A binder for the DUF3343 domain-containing protein from Gudongella faces a mixed chemical problem. The site is made of strands and loops in which nonpolar side chains lie beside lysine, arginine and glutamate. Covering the nonpolar surface is favorable, but taking water away from a charge is costly unless a polar partner replaces it.

The target sequence, possibly a single domain of the protein, was: MKREEYGIITFESTHHAMAAESYLKGQGIFTKTIPTPRDITLSCGLSIMIIKDDIERVKEFRSKGDFRSKAIYSLVIEDGNRKLEMLE

The starting binder was this nanobody: QVQLVETGGGLVQAGGSLRLSCAASGNTFRIFTMGWYRQAPGKQRELVAAISDDGYPAYADSVQGRFTISRDNAKNAVYLQMNSLTPEDTAVYFCNAFVIGGGGGPDFRDYWGQGTQVTVSS

Predicted complex (target, then binder):
Amino acid sequence: MKREEYGIITFESTHHAMAAESYLKGQGIFTKTIPTPRDITLSCGLSIMIIKDDIERVKEFRSKGDFRSKAIYSLVIEDGNRKLEMLE
Amino acid sequence: QVQLVETGGGLVQAGGSLRLSCAASGNTFRIFTMGWYRQAPGKQRELVAAISDDGYPAYADSVQGRFTISRDNAKNAVYLQMNSLTPEDTAVYFCNAFVIGGGGGPDFRDYWGQGTQVTVSS
């Protein structure tokens, strides 16, 4: 069966989410801004979804302070089952 | 495979209200995250509001408190109530449908309407 992996970036505020979207798109990273998954608490209501292949590059930008974020999660979807796991 | 048609745009004076509707074709509406985006002349398309498949809304800072997104799964429709409009809200408004984990691959597959013009005069 099909297995899909994505990154989910969460934020303290919608201002941070919108700034991060602009930054990552400017770096050529394909992003989709979505309502924050309900499993994730204490974050603002907007999150950024990215493809698996971009996760490590995004972590690198974050570690350098290139954008502000709260956390990065892995989202795995396999046979209709989803699993969220915090990466940093 | 999904077609989106926006209605409800038009000309309105500052301080006025408009309600946009987006009708979706097909039988998979319930699984989509639905969104409204807008694009003003010379600007990039930007998110206005999104609503999850289970009805959880989220908004851009610029419209928080003025705009309300909602969905009606029985009618395959999503709505945007726009209150307290200002000239800065003038744009073409687009409906968007997106499936989280729906085989989006590296490019994320989403669907767009053709847009409806909203013009707010001073």
């Amino acid at each position: 069966m099909k297995r899909e992996e994505y990154g989910i970036i969460t934020f303290e505020s919608t201002h941070h989410a919108m700034a991060a979207e602009s930054y990552l798109k400017g770096q050529g990273i394909f992003t989709k801004t979505i309502p924050t998954p309900r499993d994730i608490t204490l974050s603002c209501g907007l999150s950024i979804m990215i493809i698996k292949d971009d996760i490590e590059r995004v972590k690198e930008f974050r570690s350098k302070g290139d954008f502000r974020s709260k956390a990065i999660y892995s989202l795995v979807i396999e046979d209709g089952n989803r699993k969220l796991e915090m990466l940093e | 495979q999904v077609q989106l048609v926006e209605t409800g745009g038009g000309l309105v004076q500052a301080g006025g209200s408009l309600r946009l509707s987006c009708a979706a074709s097909g039988n998979t509406f319930r699984i989509f995250t639905m969104g409204w985006y807008r694009q003003a002349p010379g600007k990039q398309r930007e998110l206005v509001a999104a609503i999850s498949d289970d009805g959880y809304p989220a908004y851009a800072d610029s419209v928080q408190g003025r705009f309300t997104i909602s969905r009606d799964n029985a009618k395959n429709a999503v709505y945007l109530q726009m209150n307290s409009l200002t000239p800065e809200d003038t744009a073409v408004y687009f409906c968007n449908a997106f499936v989280i984990g729906g085989g989006g691959g590296p490019d994320f597959r989403d669907y767009w309407g053709q847009g409806t013009q909203v013009t707010v005069s001073s």

Every structure and binding outcome described here was computed rather than measured. Residues are numbered sequentially along each chain, without an antibody numbering scheme.

In the starting model, the binder's second complementarity-determining region (CDR2) lay over target Pro35, and its Asp54 formed a salt bridge with target Arg38. In CDR3, Phe98, Ile100 and Phe108 covered the strand surface around target Met49. Binder Tyr37, Asn96 and Asp110 supplied polar partners for target Lys32. Each step mutated the current lead, the best design up to that point.

Step 1 introduced A50V/Y59D/D110F, and the prediction was looser binding. In CDR2, Val50 rested on target Pro35 as alanine had, and position 59 remained at the fringe of the interface. In CDR3, Phe110 gave up the salt bridge to target Lys32 and found no stable contact in return. That loss is a plausible cause, although the mutations were not tested separately. The starting design remained the lead.

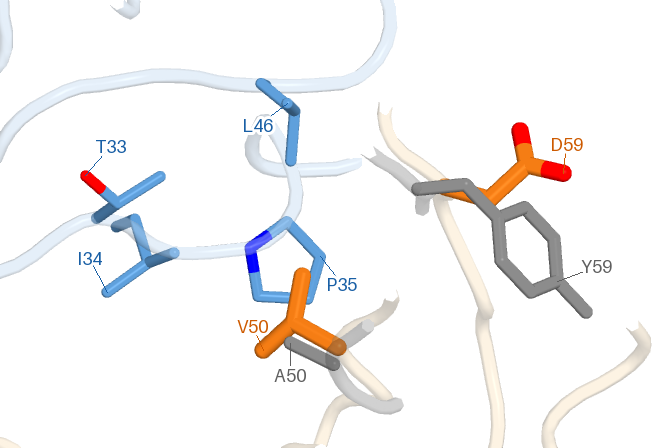
A50V/Y59D is shown near target Thr33, Ile34, Pro35 and Leu46, with old side chains gray, new ones orange and target residues blue. Dashes in these pictures mark polar contacts in a single prediction; the description keeps to bonds found in a majority of the models.

In step 2, Y56M was likely neutral for binding relative to the current lead. The CDR2 tyrosine had only grazed target Pro35 and Thr36. The flexible methionine lay against target Arg38, to which binder Asp54 also gained a backbone hydrogen bond. These contacts brought no clear advantage, and the mutation was set aside.

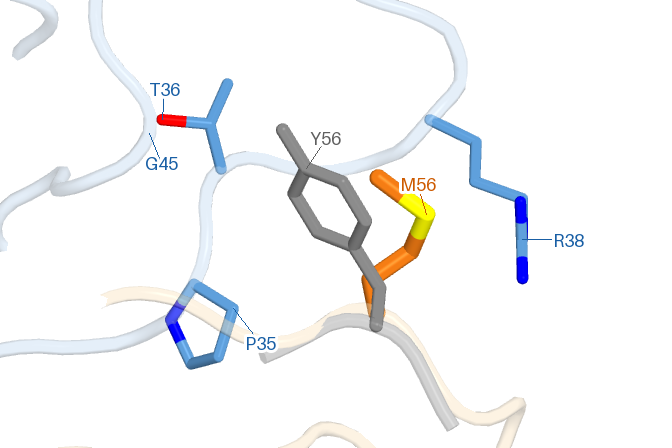
Y56M is shown with target Pro35, Thr36, Arg38 and Gly45.

Step 3 made Y59R/I100K/G104V, a large setback in predicted binding. Arg59 stayed peripheral, and Val104 lost the glycine's faint contact with the target. At CDR3 position 100, packing against target Met49 gave way to a salt bridge with target Glu4 and contact with Tyr6, while binder Phe108 left target Lys32. An exposed ion pair may have been poor compensation for nonpolar packing, though the other mutations could share the blame. The variant was discarded.

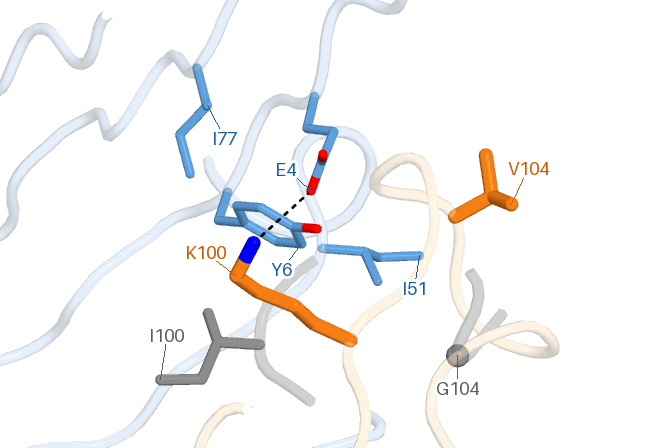
I100K/G104V is shown near target Glu4, Tyr6, Ile51 and Ile77, with the old binder laid onto the new pose.

With Y56R in place in step 4, the modelled binder appeared to match the current lead. Arg56 hydrogen-bonded to the backbone of target Thr36 and lay alongside target Arg38. Bringing like charges together may have offset the new bond, and the lead was unchanged.

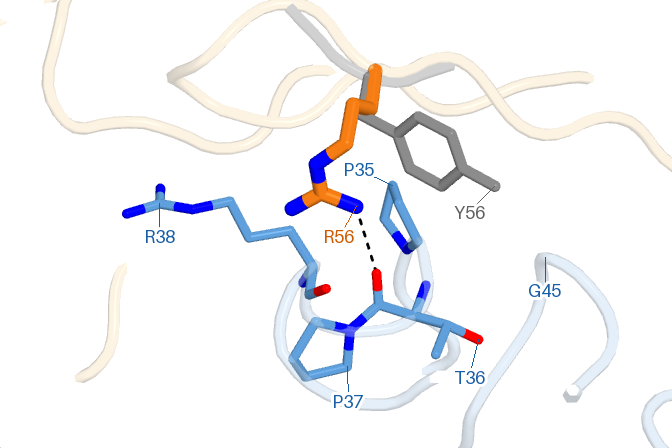
Y56R is shown beside target Pro35, Thr36, Pro37 and Arg38.

In step 5, the complex bearing R109Y was predicted to be tighter than that of the current lead. Neither side chain at this CDR3 position made lasting contact with the target, but its neighbors shifted. Binder Ile100 reached target Tyr6, and binder Asp107 gained a backbone hydrogen bond to Tyr6 and packing against target Ile51. Meanwhile, binder Phe108 left target Tyr6 and Lys32, and binder Thr33 eased off target Pro35. The benefit was probably indirect, through the shape of the loop. This variant became the lead.

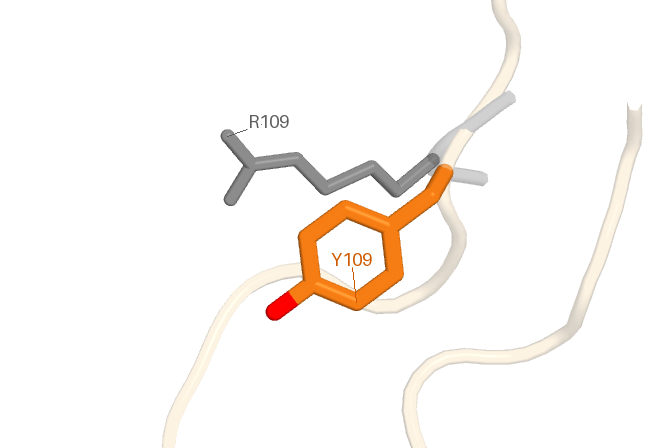
R109Y is shown with no target residue close enough to be drawn.

In step 6, the Y56V variant was set against the new lead, and its computed binding was inferior. In this lead, Tyr56 both hydrogen-bonded to target Arg38 and leaned against it. Valine kept only the packing, and a new backbone bond from binder Asp54 to Arg38 did not make up the difference. A short, beta-branched side chain may fit here less well than a longer one. The mutation was dropped.

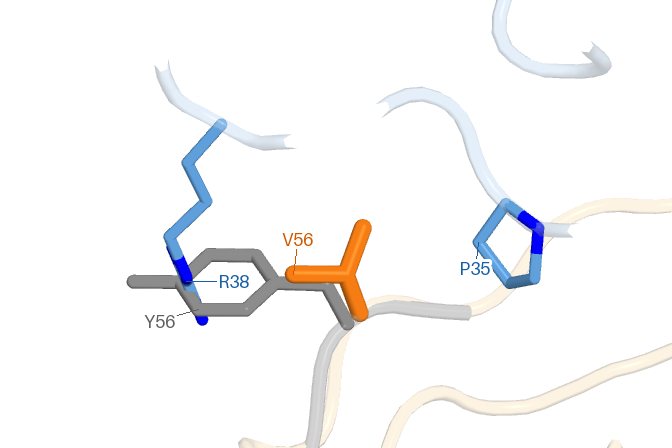
Y56V is shown with target Pro35 and Arg38.

When S52V was introduced in step 7, the model indicated looser binding. Valine met target Pro35 as the CDR2 serine had, but binder Ala58 lost target Leu46, and binder Gly103 lost its backbone bond to target Glu4. Framework residues Gln44 and Glu46 gained contacts with target Ser22 and Met18, respectively. Such scattered changes suggest that extra bulk against the proline tilted the whole binder. Serine was retained.

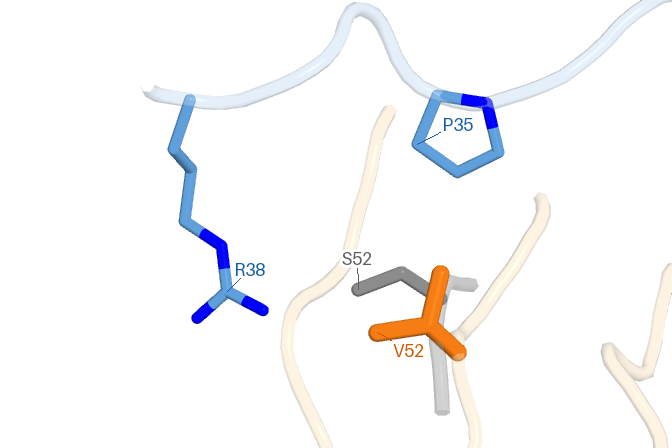
S52V is shown next to target Pro35 and Arg38.

Step 8 combined Y56M/P57A/D107S, which was likely neutral for binding. Met56 kept the packing against target Arg38 without the tyrosine's hydrogen bond, binder Asp54 gained its backbone bond to that arginine, and position 57 stayed out of the interface. Ser107 preserved the backbone bond to target Tyr6 but no longer reached Ile51, and binder Gly103 released target Glu4. Gains and losses apparently balanced, so the lead stood.

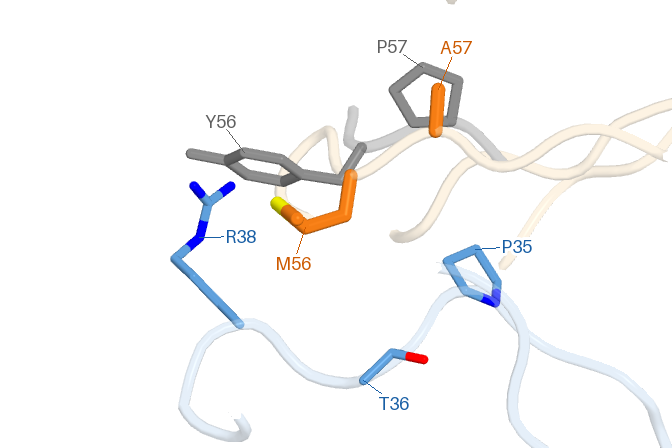
Y56M/P57A is shown with target Pro35, Thr36 and Arg38.

Step 9 made F32A/Y56M/D107S, an improvement over the current lead in predicted binding. Met56 and Ser107 behaved as in step 8, and CDR1 position 32 had no persistent target contact before or after. Within CDR3, the backbone bond to target Glu4 passed from Gly103 to Gly102, and Phe108 regained target Tyr6. Removing the CDR1 ring may have let CDR3 settle differently, but step 8 also carried P57A, so the comparison does not isolate F32A. All three mutations were carried forward.

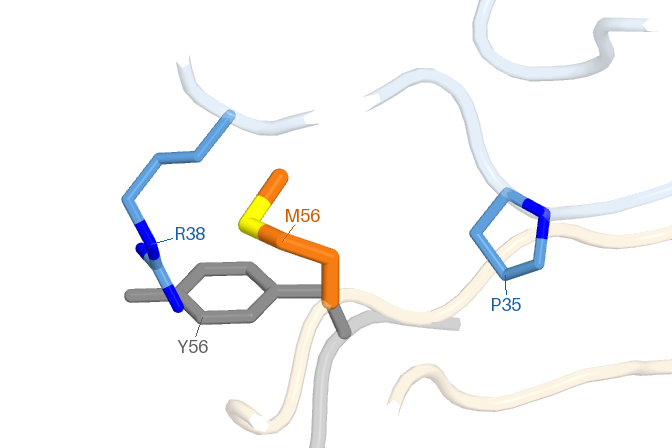
Y56M is shown against target Pro35 and Arg38.

With D54K/I100T/G102Y in step 10, the binder was predicted to underperform the current lead. Lys54 put a positive charge where aspartate had paired with target Arg38, and both the salt bridge and the backbone bond disappeared. The smaller, more polar Thr100 kept target Tyr6 but lost Met49 and Ile77. Tyr102 gave up the backbone bond to target Glu4 and merely brushed Lys2. Any of these losses could have mattered, and none of the mutations was kept.

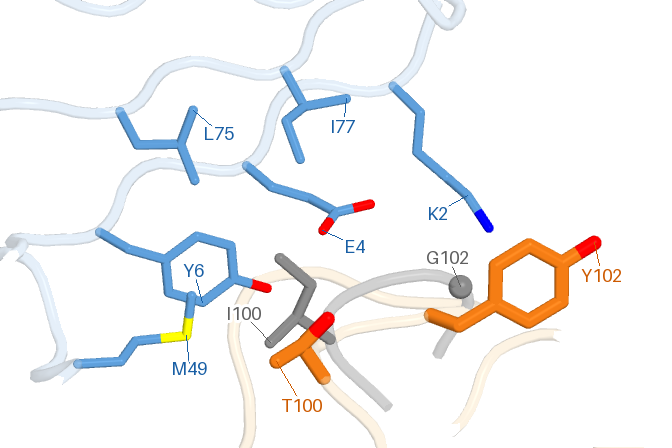
I100T/G102Y is shown among target Lys2, Glu4, Tyr6, Met49 and Ile77.

In step 11, the complex bearing T33A/M56W/Y59L was likely far looser than that of the current lead. Ala33 in CDR1 still skimmed target Pro35, Trp56 still lay on target Arg38, and Leu59 lost only marginal contacts. Elsewhere, binder Leu47 left target Thr33 and binder Asp54 lost its backbone bond to Arg38, although binder Arg30 gained a salt bridge to target Glu4. These modest changes do not explain so large a decline. The variant was rejected.

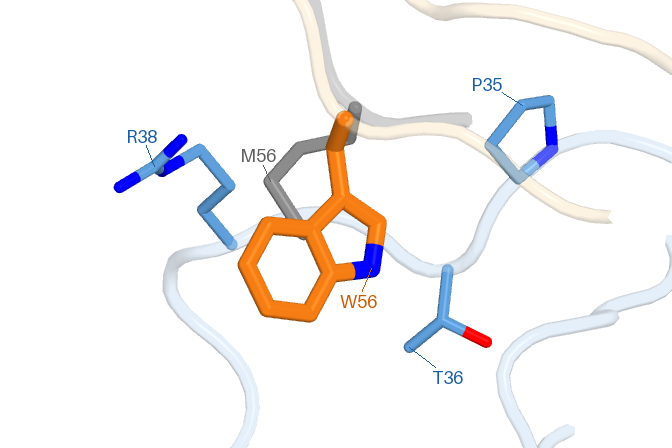
M56W is shown with target Pro35, Thr36 and Arg38.

In step 12, G55E/S107F/F108Y was compared with the current lead, and its computed binding was superior. Phe107 kept the backbone bond to target Tyr6 and added packing against Ile51. Tyr108 held target Phe30 and Ile51 but gave up Tyr6, Met49 and Ile50. Binder Phe98 extended to target Phe30, and binder Gly103 regained its bond to target Glu4. The CDR3 rings may have shared the nonpolar surface more effectively. In CDR2, Glu55 scarcely met target Arg38, though its charge could have helped at a distance. The set became the lead, with no way to divide the credit.

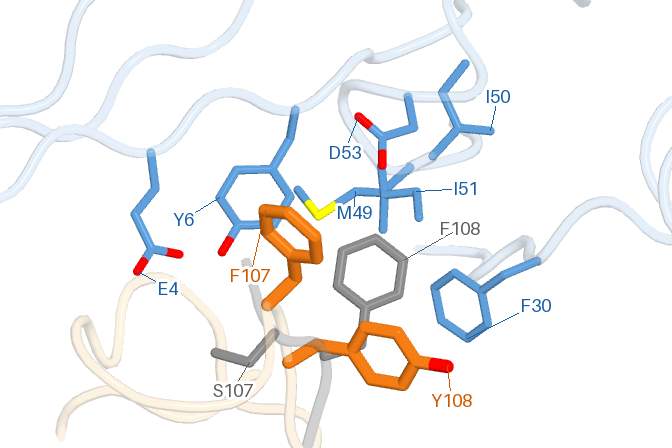
S107F/F108Y is shown over target Tyr6, Phe30, Met49, Ile50 and Ile51.

Introducing S52N/F98W/D110G in step 13 gave much looser predicted binding. The binder could not be placed reliably on the target, so only the old contacts offer clues. Ser52 had sat against target Pro35, Phe98 had fitted among target Phe30, Lys32, Ile34 and Met49, and Asp110 had paired with Lys32. Enlarging closely fitted side chains while deleting a salt bridge plausibly disrupted the center of the interface. The lead was retained.

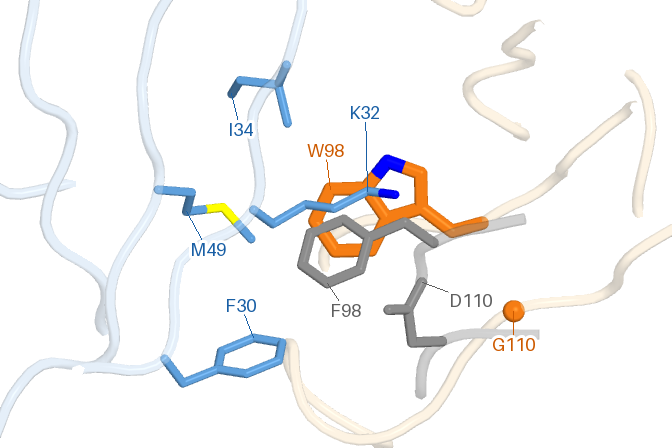
F98W/D110G is shown with target Phe30, Lys32, Ile34 and Met49.

In step 14, T33K/A50M/F107I was predicted to be strongly detrimental to binding. Lys33 reached target Ile34, and Met50 spread from target Pro35 onto Thr33 and Ile34. Ile107 kept the phenylalanine's contacts and added packing on target Tyr6. Framework Leu47, however, lost target Thr33. The longer side chains at binder positions 33 and 50 may have crowded this strand, since added contacts need not mean a better fit. The variant was discarded.

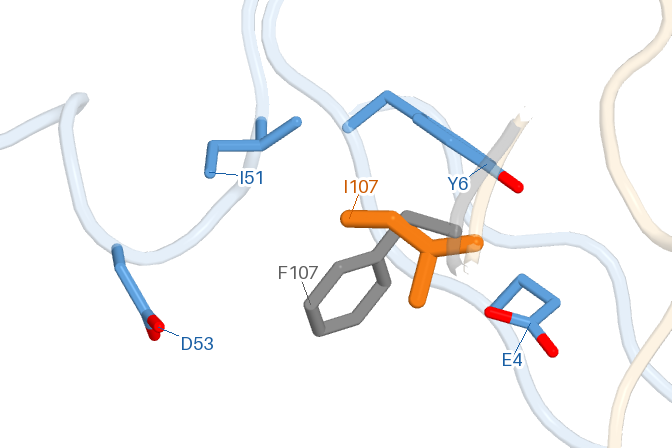
F107I is shown near target Glu4, Tyr6, Ile51 and Asp53.

Step 15 made G102A, which was neither a gain nor a loss in predicted binding. Like the CDR3 glycine, alanine only grazed target Glu4. Binder Gly101 lost a backbone bond to target Tyr6 and binder Phe107 slipped off target Ile51 without evident cost, perhaps because this glycine-rich loop has several comparable arrangements. Glycine stayed in the lead.

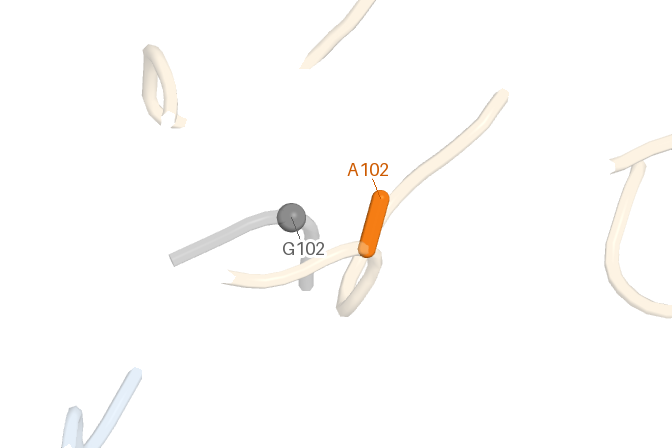
G102A is shown without target residues, none being near enough to draw.

With N96S/F98L/Y108T in step 16, the modelled binder fell far short of the current lead. All three CDR3 side chains became smaller. Ser96 lost the hydrogen bond to target Lys32, as did framework Tyr37. Leu98 retained only Lys32, and Thr108 no longer reached target Phe30 or Ile51. Binder Phe107 picked up Phe30 and Lys32, but this apparently could not replace the lost rings and hydrogen bonds. The mutations were not kept.

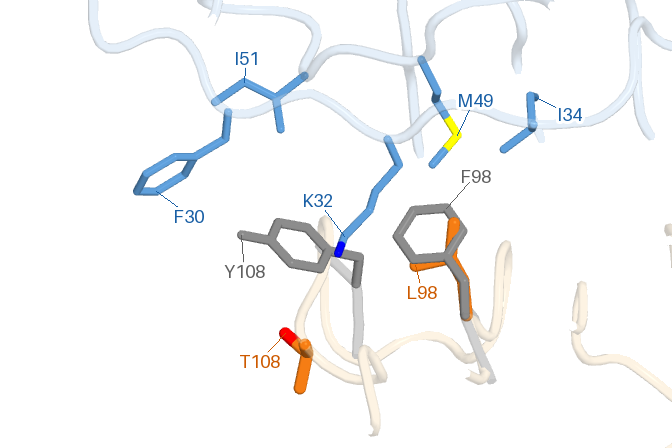
F98L/Y108T is shown with target Phe30, Lys32, Ile34, Met49 and Ile51.

The best design overall was the lead from step 12, which differed from the start by F32A/G55E/Y56M/D107F/F108Y/R109Y. Its predicted binding was far better than that of the starting nanobody, and its interface was modelled with confidence.

Its sequence was: QVQLVETGGGLVQAGGSLRLSCAASGNTFRIATMGWYRQAPGKQRELVAAISDDEMPAYADSVQGRFTISRDNAKNAVYLQMNSLTPEDTAVYFCNAFVIGGGGGPFYYDYWGQGTQVTVSS

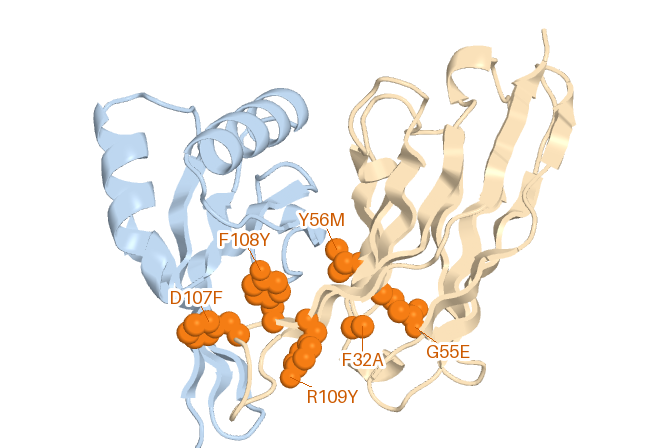
The final complex is shown with the target pale blue, the binder pale orange and the side chains that differ from the start as orange spheres.

The predictions favored a binder that covers the target's nonpolar strand surface while giving the adjacent charges polar partners. Aromatic side chains at binder positions 98, 107 and 108 together covered target Phe30, Ile34, Met49 and Ile51, and aliphatic Ile100 spanned target Tyr6, Met49 and Ile77. Binder Tyr37, Asn96 and Asp110 satisfied target Lys32, while the CDR3 backbone bonded to target Glu4 and Tyr6. In CDR2, small residues at 50, 52 and 58 accommodated target Pro35, Asp53 paired with target Arg82, and Asp54 and a long side chain at 56 held target Arg38. Framework Leu47 rested on target Thr33 and Leu46, and framework Asp61 bonded to target Thr14.

The predictions disfavored valine at binder position 52 or 56. They also disfavored variants that added bulk at 50, reversed the charge at 54, put polar residues at 100, resized Phe98 or removed partners of target Lys32, although each of those changes came with other mutations. Positions outside the interface deserve attention too, since Tyr109 improved predicted binding without a lasting target contact of its own.